User: How does this nanobody sit on its target, an NYN domain-containing protein from the Telluria group?

Target: MINAYAYVDGSNLDGVSSQIAEAFANFLPTWSISSARLVNEKLPRTADLRDDDLPDWNLGLNFEAERLSPTEFDQLVSFLSRTAAETQREFVIGGYGPTYQLAEDWGFIGTHVESPTLQFLRKLLVG

Starting nanobody: QVQLVESGGGSVQAGGSLRLSCAASGSTSNLLTYGWFRQAPGKEREGVAALLDGIDPTYYANSVKGRFTVSLDNAKNTVYLQMNSLKPEDTALYYCAATSGFSADGLRASRYAYWGQGTQVTVSA

The predicted pose of the binder on its target:
């Protein structure tokens, strides 16, 4: 079972968060992974945030699958890359690591995705 | 729109046990990660234990490993912290936290979207 996420990377999302959330909401019905769920959580101020800091955001999707088909993988990467181009943001795909101790970031998807990154992610998610 | 309510705090002698509960209500269906944090007077808040729903590993601060156990009852949307062999240094206000997001470090407070108001644990020497 794969337990994974695809989120926008970085902070200062107030200006683009609605656009990104809408993009994921429009993508999800087209993707055959039925466990996929929108995550849209603006994080509250913590004791370690200053009053003038912008809060972080968990924004993207979570999904579970035994594995992705090649088509399902390509659909996800194409969506993230297109959204990266439209919003000027990168996205991260990650999930539970081999030791199951911590979630880890597996690869970043920008407007242009390097072949070694795609090969690594495909091996993890498709097999 | 998630509310977390902690309970089960109180006073015990060193060596004793307590079980904290955290009931989640509201839009809870997408919650993934639950954490327990604590803050003693004059100290920074620290992560104590965390758990991802449906995923085996749990996270514990080194100071509580072997003594504390975190667990989740999905049917009740309630996370528990079983605290055994309590020590005076465990005295703190204990907070429950939850989020739908994955966290690279389950004990990092900045990654949690929802927080309870806390329950006091006091351990006498």
């Amino acid at each position: 079972m794969i337990n994974a996420y695809a989120y926008v990377d970085g902070s200062n999302l107030d200006g683009v968060s609605s656009q990104i959330a809408e993009a994921f909401a429009n993508f999800l019905p087209t993707w055959s992974i039925s466990s996929a769920r929108l995550v849209n959580e603006k994080l509250p101020r913590t004791a370690d945030l200053r009053d003038d800091d912008l809060p972080d955001w968990n924004l993207g999707l979570n999904f579970e699958a035994e594995r992705l088909s090649p088509t399902e993988f390509d659909q996800l990467v194409s969506f993230l890359s297109r959204t990266a181009a439209e919003t000027q943001r990168e996205f991260v795909i990650g999930g539970y690591g081999p030791t199951y101790q911590l979630a880890e970031d597996w690869g970043f998807i920008g407007t242009h995705v390097e072949s070694p990154t795609l090969q690594f992610l495909r091996k993890l998610l498709v097999g | 729109q998630v509310q977390l309510v902690e309970s089960g705090g109180g006073s015990v002698q060193a060596g004793g046990s307590l079980r904290l509960s955290c009931a989640a209500s509201g839009s809870t269906s997408n919650l993934l990660t639950y954490g327990w944090f604590r803050q003693a007077p004059g100290k920074e808040r620290e992560g104590v234990a965390a758990l991802l729903d449906g995923i085996d590993p749990t996270y514990y601060a080194n100071s509580v490993k072997g003594r504390f156990t975190v667990s989740l009852d999905n049917a009740k949307n309630t996370v528990y912290l079983q605290m055994n062999s309590l020590k005076p240094e465990d005295t703190a206000l204990y907070y429950c936290a939850a989020t739908s997001g994955f966290s690279a470090d389950g004990l990092r407070a900045s990654r949690y979207a929802y927080w309870g108001q806390g329950t006091q644990v006091t351990v006498s020497a």

Model: All structures and outcomes here are computed, not measured. Numbering runs sequentially along each chain, without an antibody scheme.

CDR3 lies against the target's strands. Binder Thr99 hydrogen-bonds to target Glu41 and Asn58, and binder Ser100 to Glu41 and Asn62. Binder Phe102 rests among target Asn3, Ala4, Tyr5, Asn62, Tyr96 and Ala103, its backbone bonding to Tyr7. CDR2 covers target Tyr96 and the neighboring loop. This is the working design.

User: How would you classify the binder edits Gly101Asn + Ser110Asn + Arg111Glu?

Model: As strongly affinity-reducing in the prediction, with no reliable binding arrangement. In CDR3, Gly101 originally sits near target Tyr7, Val39, Glu41 and Asn58, Ser110 grazes a loop, and Arg111 hydrogen-bonds to target Asn58. Crowding at 101 or the charge reversal could be responsible.

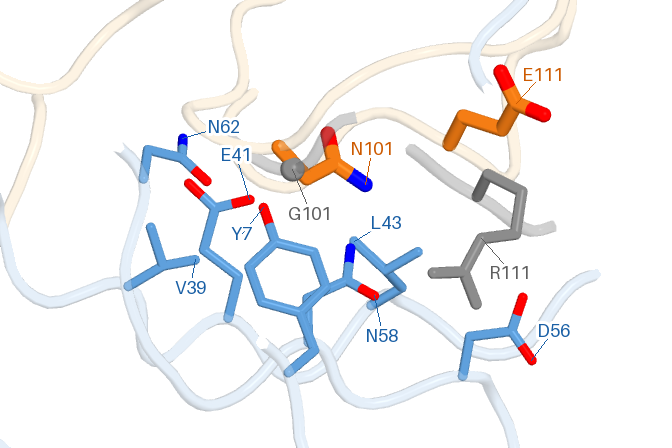
Gly101Asn and Arg111Glu near target Tyr7, Glu41 and Asn58, with old side chains gray, new ones orange and target residues blue. In every panel, a dashed line is a polar contact in that particular model; only those that persist from model to model count as bonds in the text.

User: After Tyr59Pro + Gly101Lys, does the nanobody bind more or less avidly?

Model: Far less avidly, the prediction suggests, and its placement is uncertain. Proline cannot reproduce the hydrogen bond from CDR2's Tyr59 to the backbone of target Gln101, and lysine may be too long for position 101.

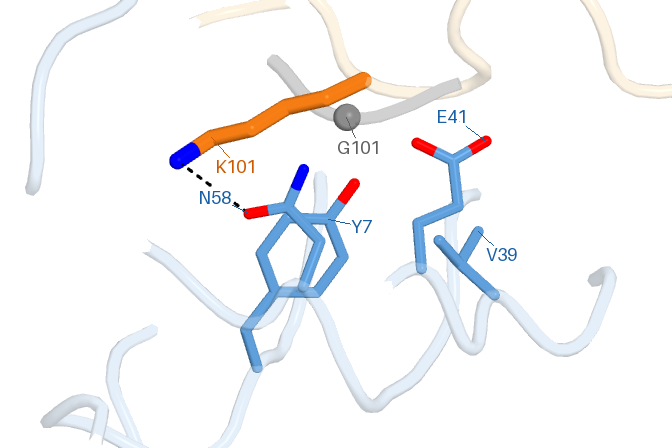
Gly101Lys beside target Tyr7, Val39, Glu41 and Asn58.

User: Does Thr99His + Gly101Asn + Asp105Ala give the target a stronger partner?

Model: No, a much weaker one is predicted, without a dependable fit. Histidine removes the Thr99 hydroxyl that reaches target Glu41 and Asn58, while binder Asp105 has no lasting contact to lose. Asparagine at 101 is again a suspect, so the working design stays.

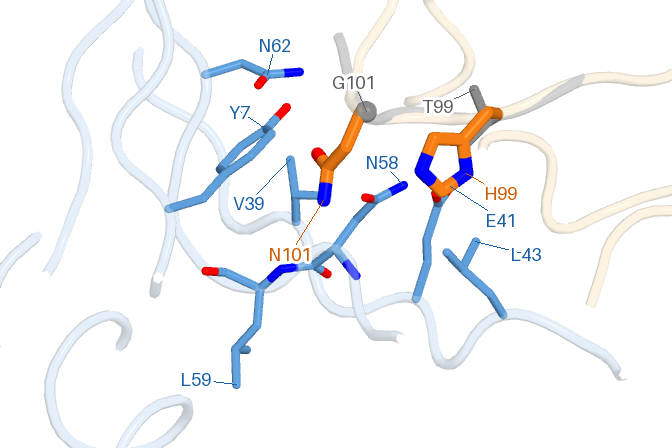
Gly101Asn and Thr99His overlaid on the earlier pose, near target Tyr7, Glu41 and Asn58.

User: Gly101Ala + Phe102Leu binds about as well as the working design. True or false?

Model: False; it is predicted to bind far better and becomes the working design. Alanine nestles against target Tyr7 and Asn58, which glycine only skims, suggesting room for a methyl group. Leucine touches less than phenylalanine but keeps target Ala4, Tyr5 and the backbone bond to Tyr7. Either edit could supply the gain.

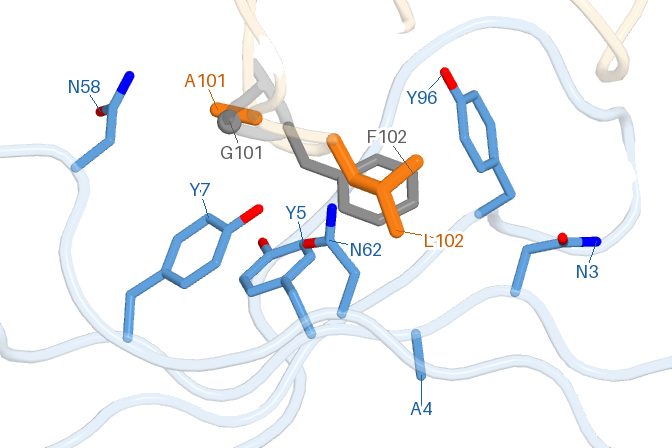
Phe102Leu and Gly101Ala among target Ala4, Tyr5, Tyr7 and Asn58.

User: Is Arg111Thr + Tyr114Phe affinity-enhancing, affinity-reducing or neutral?

Model: Affinity-reducing, as modelled. Arginine and threonine both just brush target Leu43 and Asn58, while phenylalanine at CDR3 position 114 lies closer against target Glu41. These contacts leave the decline unexplained.

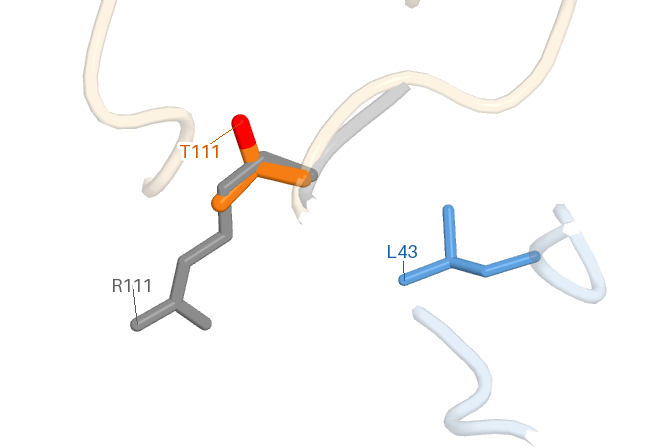
Arg111Thr beside target Leu43.

User: Is binding more or less avid with Ser100Ile + Leu102Ile + Ala113Lys?

Model: Much less avid, by prediction, and no trustworthy complex emerges. Isoleucine lacks the Ser100 hydroxyl that bonds to target Glu41. Earlier branching at 102 may fit poorly against target Tyr5, and lysine may crowd Glu41, where binder Ala113 rests.

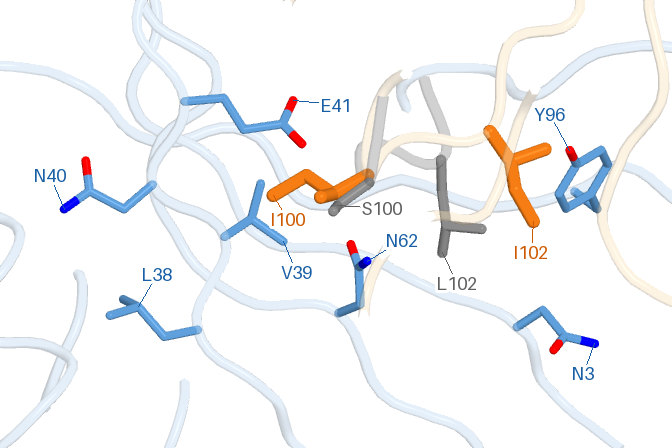
Leu102Ile and Ser100Ile overlaid on the earlier pose, near target Val39, Glu41, Asn62 and Tyr96.

User: Would Thr99Ser + Tyr114Phe make a stronger partner?

Model: No, a weaker one is expected. Serine keeps the hydrogen bond to target Glu41 but loses Asn58, so threonine's methyl may help orient the hydroxyl. Phe114 again leans on Glu41 and, appearing in both weakened candidates, could share the blame.

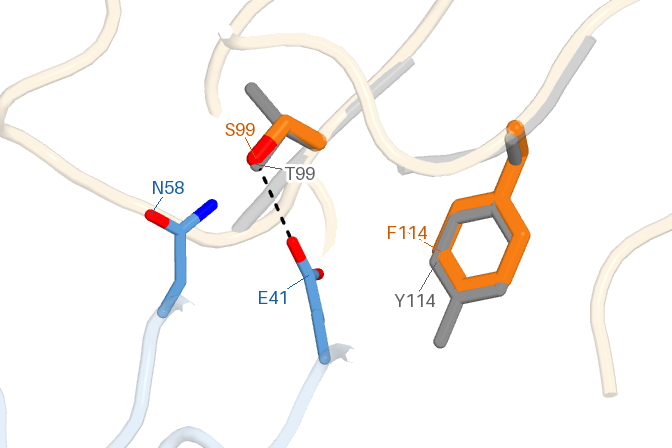
Thr99Ser and Tyr114Phe with target Glu41 and Asn58.

User: Arg111Gly + Tyr112Asn leaves binding about equal. True or false?

Model: False; predicted binding is worse. Glycine gives up a faint contact with target Asn58, asparagine skims target Leu43 and Pro44 as tyrosine does, and binder Ser103 gains a hydrogen bond to Asn58. The cause is unclear, though the larger side chains may brace CDR3.

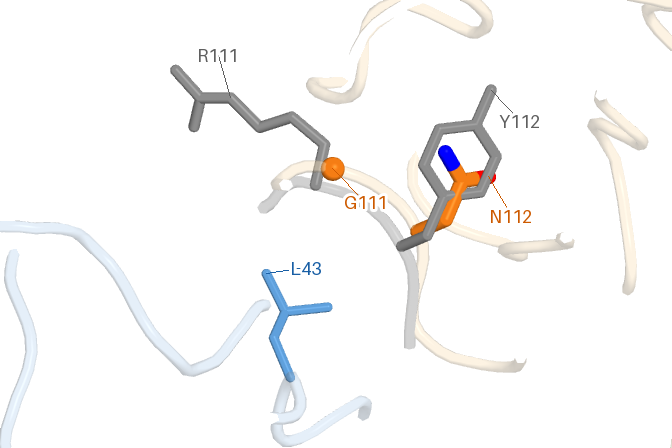
Arg111Gly near target Leu43.

User: How does Thr99Leu + Ser103Leu classify?

Model: As sharply affinity-reducing in the model. Leu99 cannot make threonine's hydrogen bonds to target Glu41 and Asn58. Position 103 goes from grazing target Ala103 to a backbone bond with Tyr96, and binder Ala101 gains one with Glu41, but these apparently cannot compensate. The working design is unchanged.

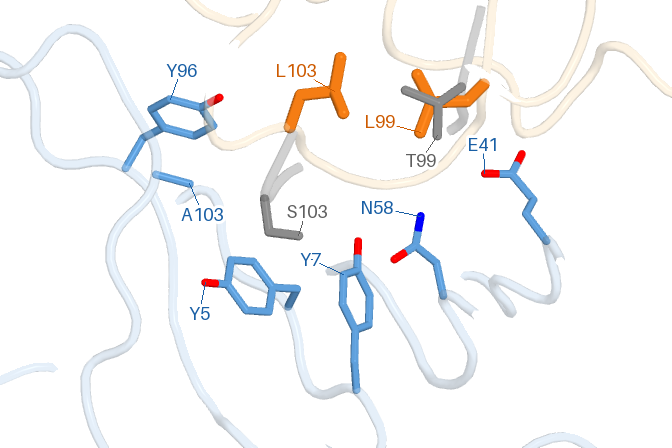
Thr99Leu and Ser103Leu amid target Glu41, Asn58, Tyr96 and Ala103.

User: Does Asn30Ser + Gly54Ile + Ala104Ser bind more or less avidly?

Model: Apparently neither; predicted binding is about the same, so the edits are not kept. Position 30 in CDR1 loses a hydrogen bond to target Arg37, Ile54 in CDR2 newly meets target Asn3, and Ser104 grazes target Ala103. These changes may cancel or matter little.

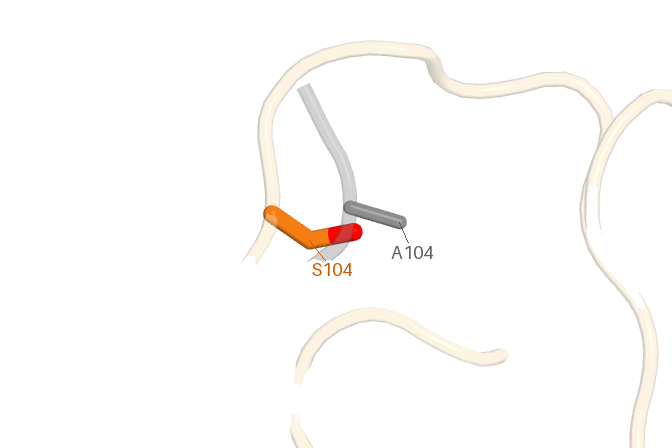
Ala104Ser, with no target residue close enough to draw.

User: Does the target get a stronger partner from Ser100Trp + Ser110Tyr + Ala113His?

Model: No, a far weaker one is computed, with no credible docking. Rings replace small side chains: Ser100 bonding to target Glu41, Ala113 resting against it, and Ser110 near target Leu43 and Leu54. Crowding and the lost Ser100 hydroxyl are plausible causes.

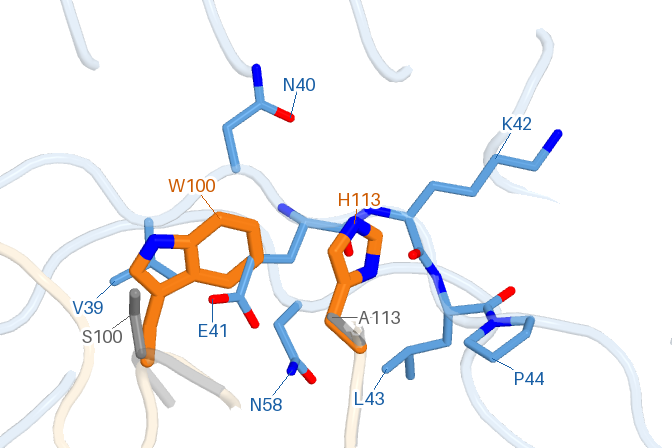
Ser100Trp and Ala113His overlaid on the earlier pose, near target Val39, Glu41 and Leu43.

User: Ala104Pro + Arg108Lys matches the working design in binding. True or false?

Model: False; it is predicted to bind better, and both edits carry forward. Unlike alanine, proline lightly reaches target Tyr5 and the stretch from Leu102 to Asp105, and it may stiffen CDR3. Neither residue at 108 holds a contact, so proline is the likelier contributor.

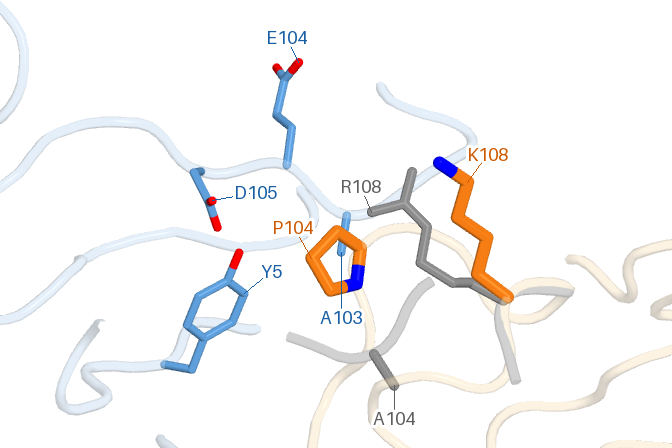
Ala104Pro and Arg108Lys by target Tyr5, Ala103, Glu104 and Asp105, with the old binder overlaid on the new pose.

User: Which class fits Thr33Arg + Leu52Val + Ser110Gly?

Model: Affinity-enhancing, by prediction, making this the working design. The contacts offer little explanation. Position 33 in CDR1 stays clear of the target, Val52 in CDR2 loosens against target Tyr96, and position 110 trades a light touch on target Leu54 for Leu49. Binder Arg111 also loses a hydrogen bond to target Asn58. Glycine may permit a better loop conformation.

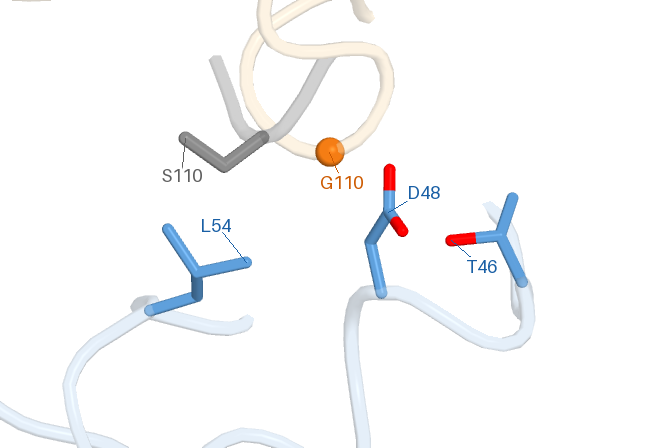
Ser110Gly near target Thr46, Asp48 and Leu54.

User: Is Leu32Asn + Pro57Ala + Gly106Pro more or less avid?

Model: More avid, the model suggests, and all are kept. Position 32 still grazes target Asn62, 57 loses its slight contact with target Tyr100, and 106 stays clear. The benefit looks indirect: framework Arg45 and Trp115 now press against target Leu49, and binder Tyr59 regains its bond to target Gln101.

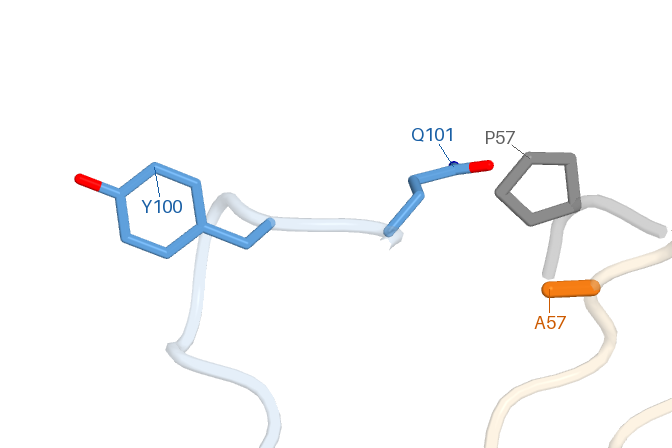
Pro57Ala near target Tyr100 and Gln101.

User: Is Ser103Met + Pro104Gln a stronger partner?

Model: No, a weaker one is predicted. Methionine loses serine's snug contact with target Tyr7. Glutamine hydrogen-bonds to target Asp105 but gives up proline's fit along Glu104 and Asp105. Binder Ile55 also leaves target Asn3. Compact residues seem to suit this stretch.

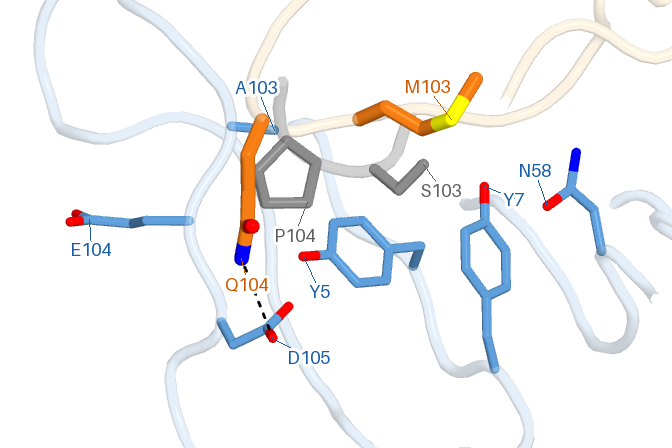
Pro104Gln and Ser103Met near target Tyr7, Ala103, Glu104 and Asp105.

User: Which design comes out best?

Model: The working design following Leu32Asn + Pro57Ala + Gly106Pro. Its interface is confidently modelled, and it is predicted to bind far better than the start.

Final nanobody: QVQLVESGGGSVQAGGSLRLSCAASGSTSNLNRYGWFRQAPGKEREGVAALVDGIDATYYANSVKGRFTVSLDNAKNTVYLQMNSLKPEDTALYYCAATSALSPDPLKAGRYAYWGQGTQVTVSA

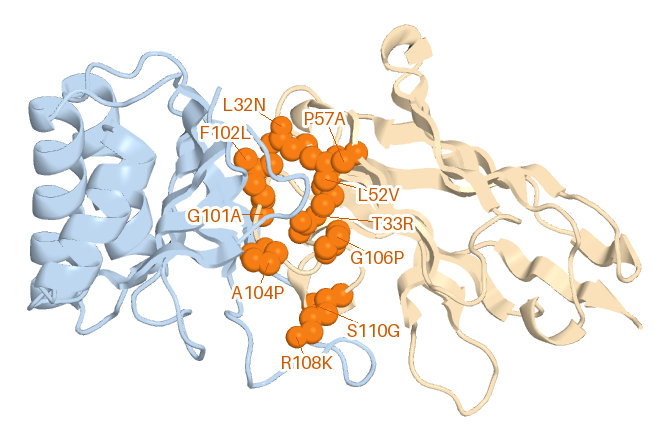
The final complex, with the target pale blue, the binder pale orange and changed side chains as orange spheres.

User: What does this target want from a binder?

Model: The predictions favor a compact CDR3 core. Binder Thr99 and Ser100 supply hydroxyls and backbone bonds for target Glu41, Asn58 and Asn62. Ala101 offers a methyl to target Tyr7, while hydrophobic Leu102 meets Tyr5 and Tyr96. Small Ser103 and rigid Pro104 continue the fit, and small Ala113 rests on target Glu41.

Around this core, binder Ile55 covers target Asn3 and Tyr96, and Tyr59 bonds to target Gln101. The backbones of binder Gly110 and Arg111 bond to target Arg45 and Asn58, respectively. Framework Arg45 forms a salt bridge with target Asp48 and joins Trp115 against Leu49.

The predictions discourage bulk at binder positions 99, 100, 103 and 113, anything larger than alanine at 101, and replacing Arg111 or Tyr114. Because every edit comes in combination, these individual preferences remain inferences.